Scientist: What surface does this nanobody cover? Its target is a DUF7878 domain-containing protein from a Chloroflexota bacterium.

The target sequence is: MISIDFRDARIDGRRPTERHEVLLRIVARLVVTDDGTELFAESEFPIVELAQHLWRWLRVGAVNNSGFTYKSMESEQEDLLWFARESDGWSIGSADRKIAAGVRLEEIRTASERFVDRVSVEIPGSLGVPVRDVIVGS

The starting nanobody is: QVQLQESGGGLVQPGGSLRLSCAASGTNVVILFAGWYRQAPGKERELVASIFLKLRTKYAESVEGRFTISRDNVKNTLYLQMNSLKPEDTAMYYCRDEDTDSWGQGTQVTVSS

Modelled complex:
Amino acid sequence: MISIDFRDARIDGRRPTERHEVLLRIVARLVVTDDGTELFAESEFPIVELAQHLWRWLRVGAVNNSGFTYKSMESEQEDLLWFARESDGWSIGSADRKIAAGVRLEEIRTASERFVDRVSVEIPGSLGVPVRDVIVGS
Amino acid sequence: QVQLQESGGGLVQPGGSLRLSCAASGTNVVILFAGWYRQAPGKERELVASIFLKLRTKYAESVEGRFTISRDNVKNTLYLQMNSLKPEDTAMYYCRDEDTDSWGQGTQVTVSS
């Protein structure tokens, strides 16, 4: 079963004072596993921004069987994490690297929901609001 | 924009049960963070229950153990199961999509002998 997790979350630099800083400066080691086997890991990953992008996809994209792409607003790297629909399942990847193939959409949705919930609960609020409000808020 | 419509209110005796529904329509949008609120005459609107994704629910202390919030993603509908109703539960009940700050028009619940 696919899981999207993080480890060693921290603030990169000074405490955030603005919303965009909360999105970008809370970083962690992002980890994708299948039944506990590590398939992908990336350090310095902006997990709050990723959670916001996953929230938007869960709300609209997933229900319409649309793909997912995450591009950080601080990086010119394209597609730091993506989900793509293929003829016999879904794939998960990062940039040009395919991490997993033949995955069910339900597994990806469940992993994404758990990730968003975990970030929302475990990452301490800044700016006088919970991180959940940054993820959900427009 | 999401359009919300409550139903399922009515008159019920103390100790009875009702199930409120909130149907969401307008676009292919799933309600992932939502709540039920109520307002009795002369009082401020108060949160009764909320649900975040499928994973986290929160309840007002006065209804905990008696009310249950849930979602049906296929029907895109939010529910509030209300058991062991008391006269103090009498109010207009509203659903709210917390993501877009959209409200329904409300459904009246009256608990009376």

Colleague: A largely helical patch, where the target's W55, L58, V63, V116 and V136 offer nonpolar surface among charged residues such as R59, D117 and R132. Numbering runs sequentially along each chain, with no antibody scheme. Every structure and outcome here comes from computation, and none from an assay. Each design is compared with the best so far, the reference.

Scientist: Assume the binder's F52→N is introduced in CDR2. Is binding predicted to drop?

Colleague: Yes, sharply. F52 lies against the target's W55, S120 and R132, whereas the asparagine design has no reliable pose. A small amide probably cannot replace the ring's broad packing surface.

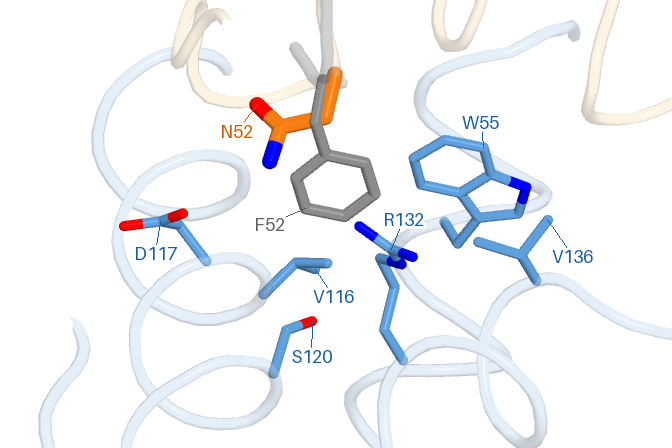
F52→N overlaid on the reference pose near W55, S120 and R132, with the old side chain gray, the new one orange and target residues blue. Only one of the repeated predictions is pictured each time, with dashes for its possible hydrogen bonds; a bond that most other predictions lack is treated as absent in the text.

Scientist: Does F52→Y hurt binding?

Colleague: No, it is predicted to help. Tyrosine keeps the same packing and adds a hydrogen bond to the target's S120, a plausible source of the gain. Elsewhere, the binder's N28 gains contacts with V63 and N64, and its K54 pairs with E113 as L53 leaves that residue. This becomes the reference.

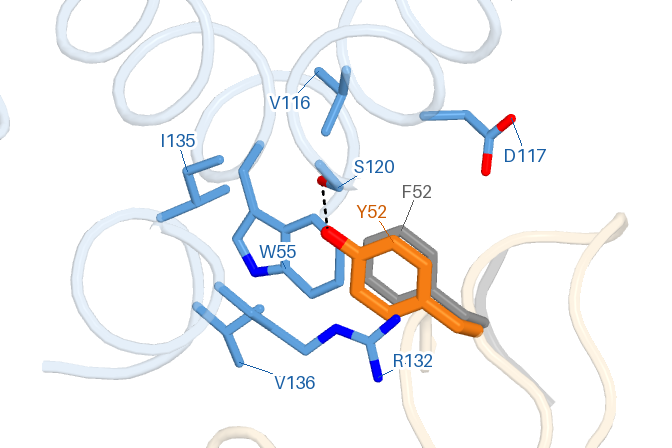
F52→Y beside the target's W55, S120 and R132.

Scientist: Is F33→I, in CDR1, expected to enhance or reduce affinity?

Colleague: It is expected to reduce it greatly. F33 rests on the target's W55, R132 and V136, but isoleucine yields no dependable pose. Both are hydrophobic, so its shorter, branched shape may be the difficulty.

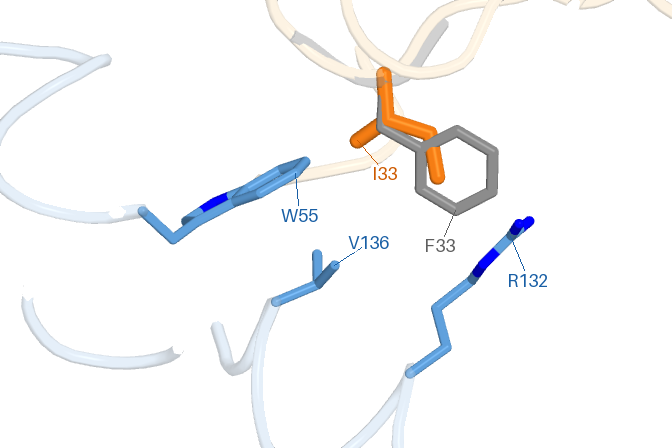
F33→I with the target's W55, R132 and V136.

Scientist: Does a design with V30→T, I31→E, R56→Y and D99→A retain, exceed or fall short of the reference's binding?

Colleague: It is predicted to fall far short, with its placement uncertain. In the reference, the binder's R56 forms a salt bridge with D117, and D99 in CDR3 forms one with R59. Tyrosine and alanine cannot supply those charges, though the CDR1 substitutions may contribute too.

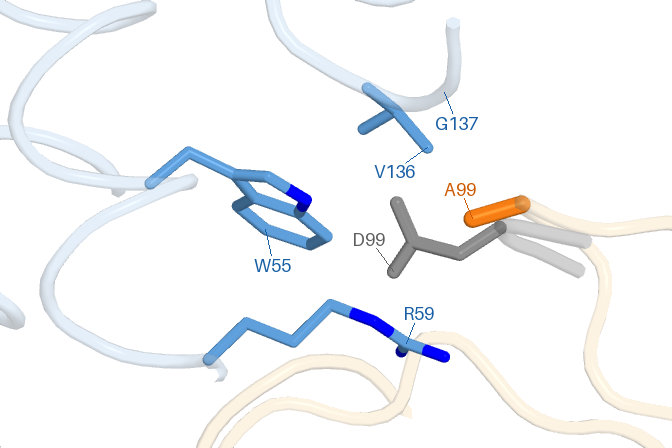
D99→A overlaid on the reference pose near the target's W55, R59 and V136.

Scientist: Suppose we introduce Y52→D. Is binding predicted to drop?

Colleague: Yes, steeply, and no convincing complex emerges. Aspartate removes the ring that lies on the target's W55, S120 and R132. Together with the asparagine result, this suggests a small polar group is insufficient, even with an arginine nearby.

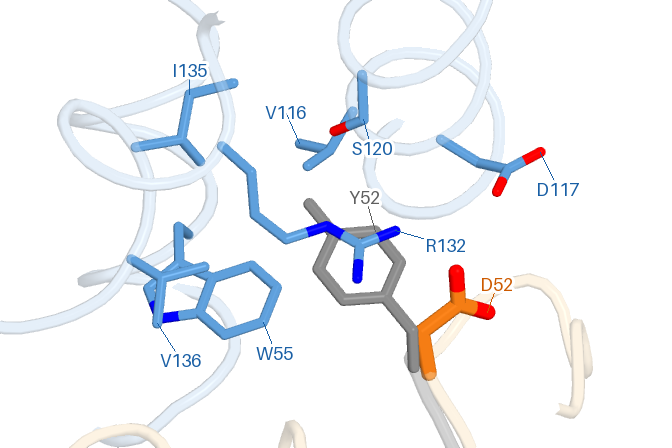
Y52→D overlaid on the reference pose near the target's W55, S120 and R132.

Scientist: Do N28→L, V30→I, L55→S and D97→R together hurt binding?

Colleague: Yes, badly in the prediction, which settles on no pose. The binder's D97 pairs with the target's R59, so arginine would replace attraction with repulsion. That is a reasonable suspect, but the design also alters positions 28 and 30 against V63, and nothing isolates the cause.

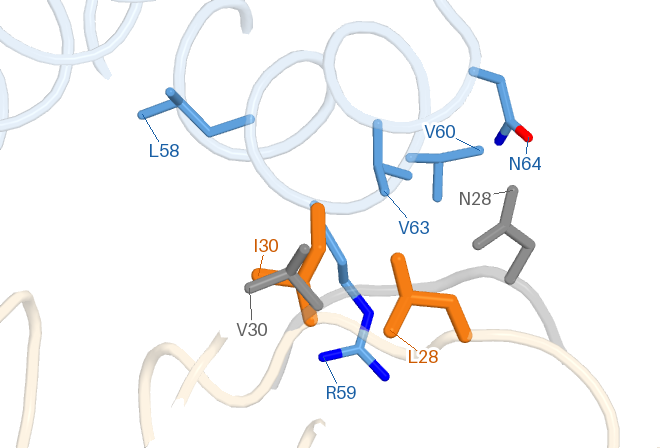
V30→I and N28→L overlaid on the reference pose near the target's R59, V63 and N64.

Scientist: Are N28→L, V30→R, F33→E and Y52→F together expected to enhance or reduce affinity?

Colleague: A large reduction is expected, with no trustworthy pose. Arginine would bring positive charge near the target's R59, glutamate puts charge where F33 covers W55 and V136, and phenylalanine lacks the hydroxyl for S120. Their separate effects are unknown.

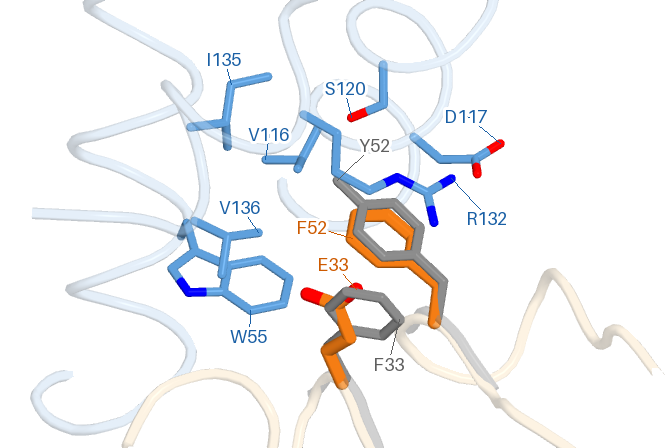
Y52→F and F33→E with the target's W55, S120, R132 and V136.

Scientist: Does the binder's L55→Q, in CDR2, retain, exceed or fall short of the reference's binding?

Colleague: It is predicted to exceed it. Neither side chain touches the target consistently in this background, and the binder's K54 loses its salt bridge to E113, so the contacts don't explain the gain. Q55 is carried into the new reference.

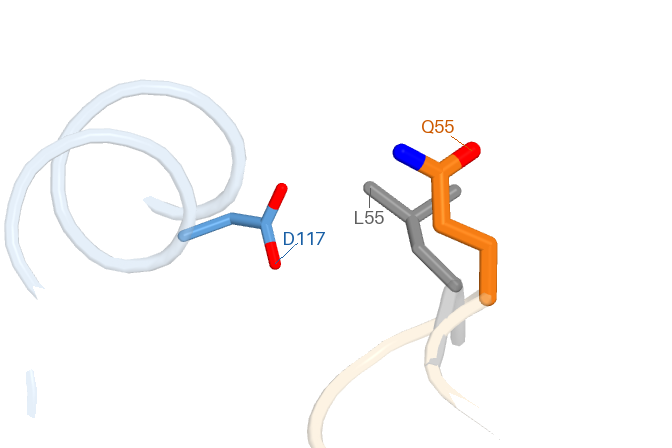
The binder's L55→Q with the target's D117.

Scientist: Assume V29→S is introduced in CDR1. Is binding predicted to drop?

Colleague: Yes, it is predicted to drop. Both residues only graze the target's R59, V60 and V63. The binder's V30 gains packing on R59 while N28 loses it on V63, so the effect may come indirectly, through the loop's position.

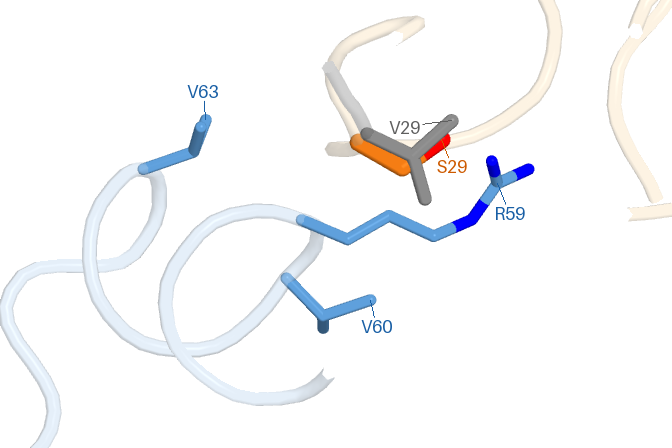
V29→S near the target's R59, V60 and V63.

Scientist: Does I31→H hurt binding?

Colleague: Yes, it is predicted to. The binder's I31 just brushes R59, histidine makes no lasting contact, and N28 stops packing against the target's N64. Perhaps isoleucine helps hold CDR1 in shape.

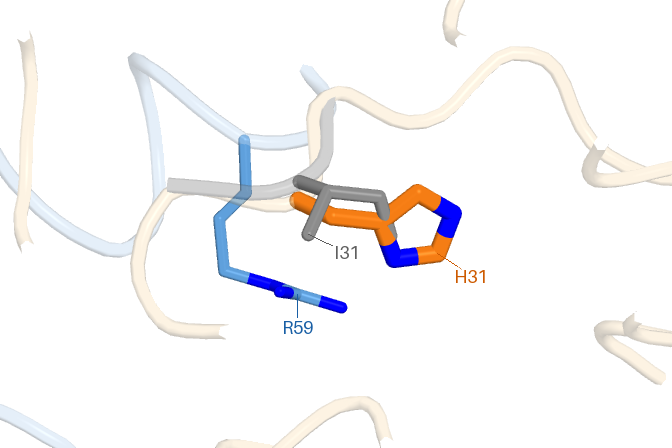
I31→H beside the target's R59.

Scientist: Should V30→L, Y52→I, R56→Y and D97→G together enhance or reduce affinity?

Colleague: They are expected to reduce it heavily, leaving the pose unresolved. The design removes the ring against the target's W55 and the charges that pair with D117 and R59, while enlarging the residue against V63. Any of these could matter.

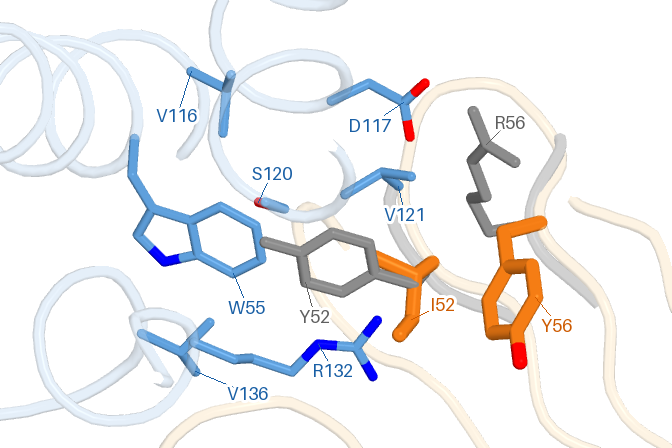
Y52→I and R56→Y overlaid on the reference pose near the target's W55, D117 and S120.

Scientist: With N28→L, V30→N, F33→M and D99→E, is the reference's binding retained, exceeded or diminished?

Colleague: It is predicted to be exceeded, so all four enter the reference. L28 gives up the side-chain hydrogen bond to the target's N64, but keeps the backbone one and the packing on V63. N30 keeps the backbone-to-backbone bond with R59 and packs on R59 and V63. M33 retains W55 but loses R132 and V136. E99 preserves the salt bridge to R59 and the hydrogen bond to W55, losing the bond to G137's backbone.

The binder's framework also joins in: N73 hydrogen-bonds to R109 and E113, and N76 rests on V63. That wider footprint may explain the gain, but no single substitution can take the credit.

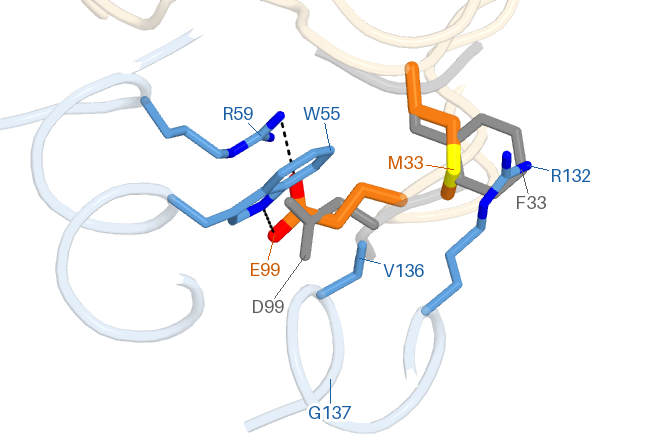
D99→E and F33→M near the target's W55, R59, R132 and V136.

Scientist: Suppose L28→G, N30→D, I31→L and L32→Y are introduced. Is binding predicted to drop?

Colleague: Yes, by a wide margin, with no credible placement. Glycine removes the side chain against the target's V63, and tyrosine may crowd the spot where L32 meets W55, L58 and R59. With so much of CDR1 changed, the cause stays open.

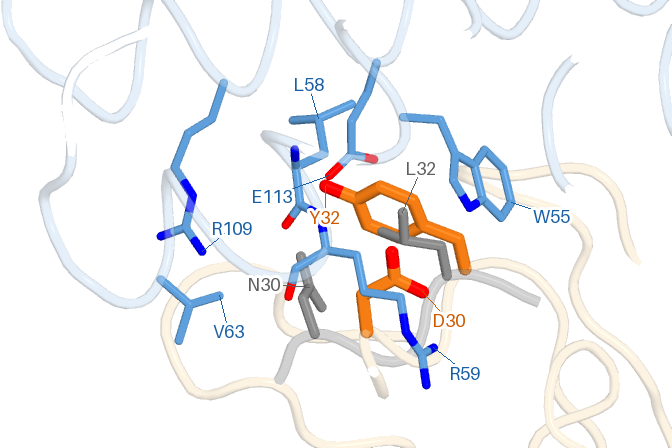
L32→Y and N30→D overlaid on the reference pose near the target's W55, L58, R59 and V63.

Scientist: Do N30→F, Y52→F, L53→F and E99→F together hurt binding?

Colleague: Yes, severely, according to a prediction that finds no firm pose. The binder loses the acid at 99 that pairs with R59 and the hydroxyl that bonds to S120. Rings at 30 and 53 may also be too bulky against the target's helices, though these effects can't be separated.

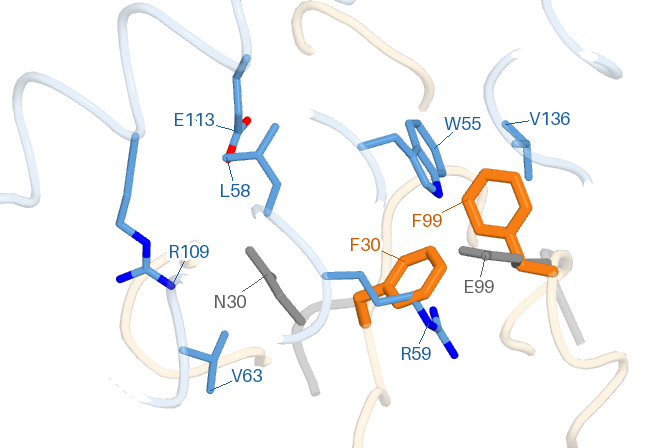
E99→F and N30→F overlaid on the reference pose near the target's W55, R59 and V63.

Scientist: Is L32→P expected to enhance or reduce affinity?

Colleague: A major reduction is expected, and the binder has no clear position. Leucine reaches the target's W55, L58 and R59. Proline is shorter, constrains the backbone and lacks an amide hydrogen, so it could spoil both the packing and the loop's shape.

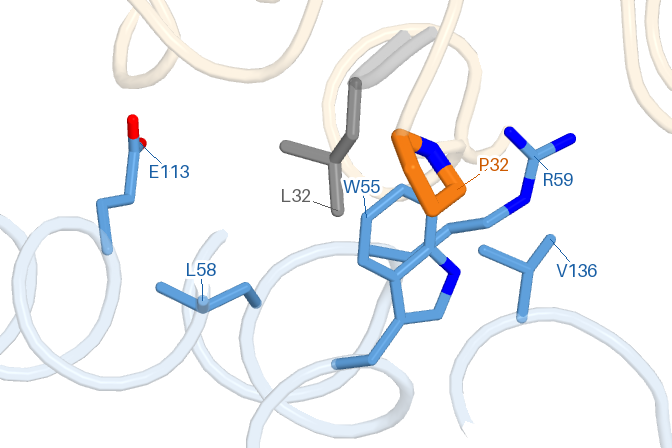
L32→P overlaid on the reference pose near the target's W55, L58 and R59.

Scientist: Does a design with I31→K, Y52→M, L53→M and R56→K retain, exceed or fall short of the reference's binding?

Colleague: It falls far short in the prediction, without a well-defined complex. Flexible methionines replace Y52's ring and the leucine against the target's W55, V116 and D117. K56 keeps the charge but may pair less well with D117, and K31 adds positive charge near R59. None is tested alone.

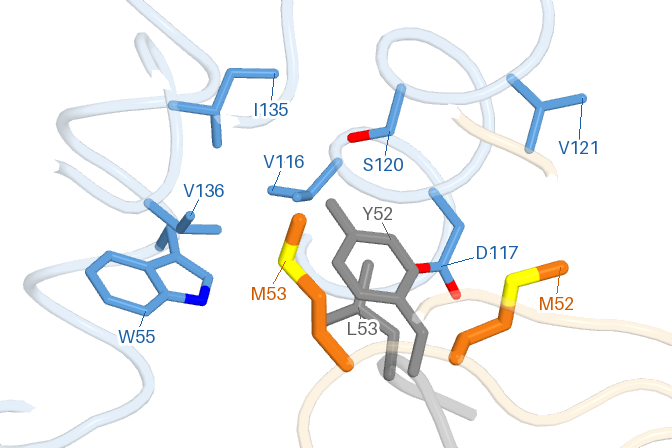
L53→M and Y52→M near the target's W55, V116, D117 and S120.

Scientist: Which design is best overall?

Colleague: The one combining F52→Y, L55→Q, N28→L, V30→N, F33→M and D99→E. Its predicted binding is far better than the start's, though the modelled interface is only moderately confident.

Its sequence is: QVQLQESGGGLVQPGGSLRLSCAASGTLVNILMAGWYRQAPGKERELVASIYLKQRTKYAESVEGRFTISRDNVKNTLYLQMNSLKPEDTAMYYCRDEETDSWGQGTQVTVSS

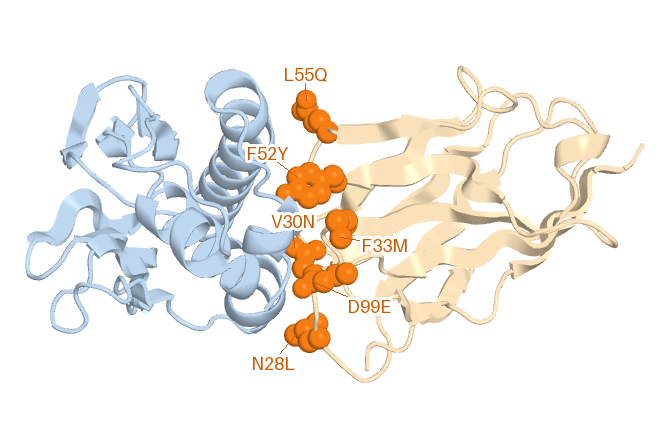
The final complex, with the target pale blue, the binder pale orange and side chains that differ from the start as orange spheres.

Scientist: So what does this target want from a binder?

Colleague: The predictions favor nonpolar cover for its W55, from the binder's L32, L53, methionine or phenylalanine at 33, and a ring at 52, preferably tyrosine to reach S120. The favored design also pairs acids at 97 and 99 with the target's R59, and arginine at 56 with D117, although those positions only ever change alongside others. L28 and N30 lie against V63 with backbone bonds to N64 and R59, while the framework's R71, N73 and N76 make polar contacts around R109 and E113.

Away from the main contacts, the predictions prefer V29 to serine, I31 to histidine and Q55 to leucine. They argue against small polar residues at 52, isoleucine at 33, proline at 32 and, more tentatively, removing or reversing the charges that complement the target's R59 and D117.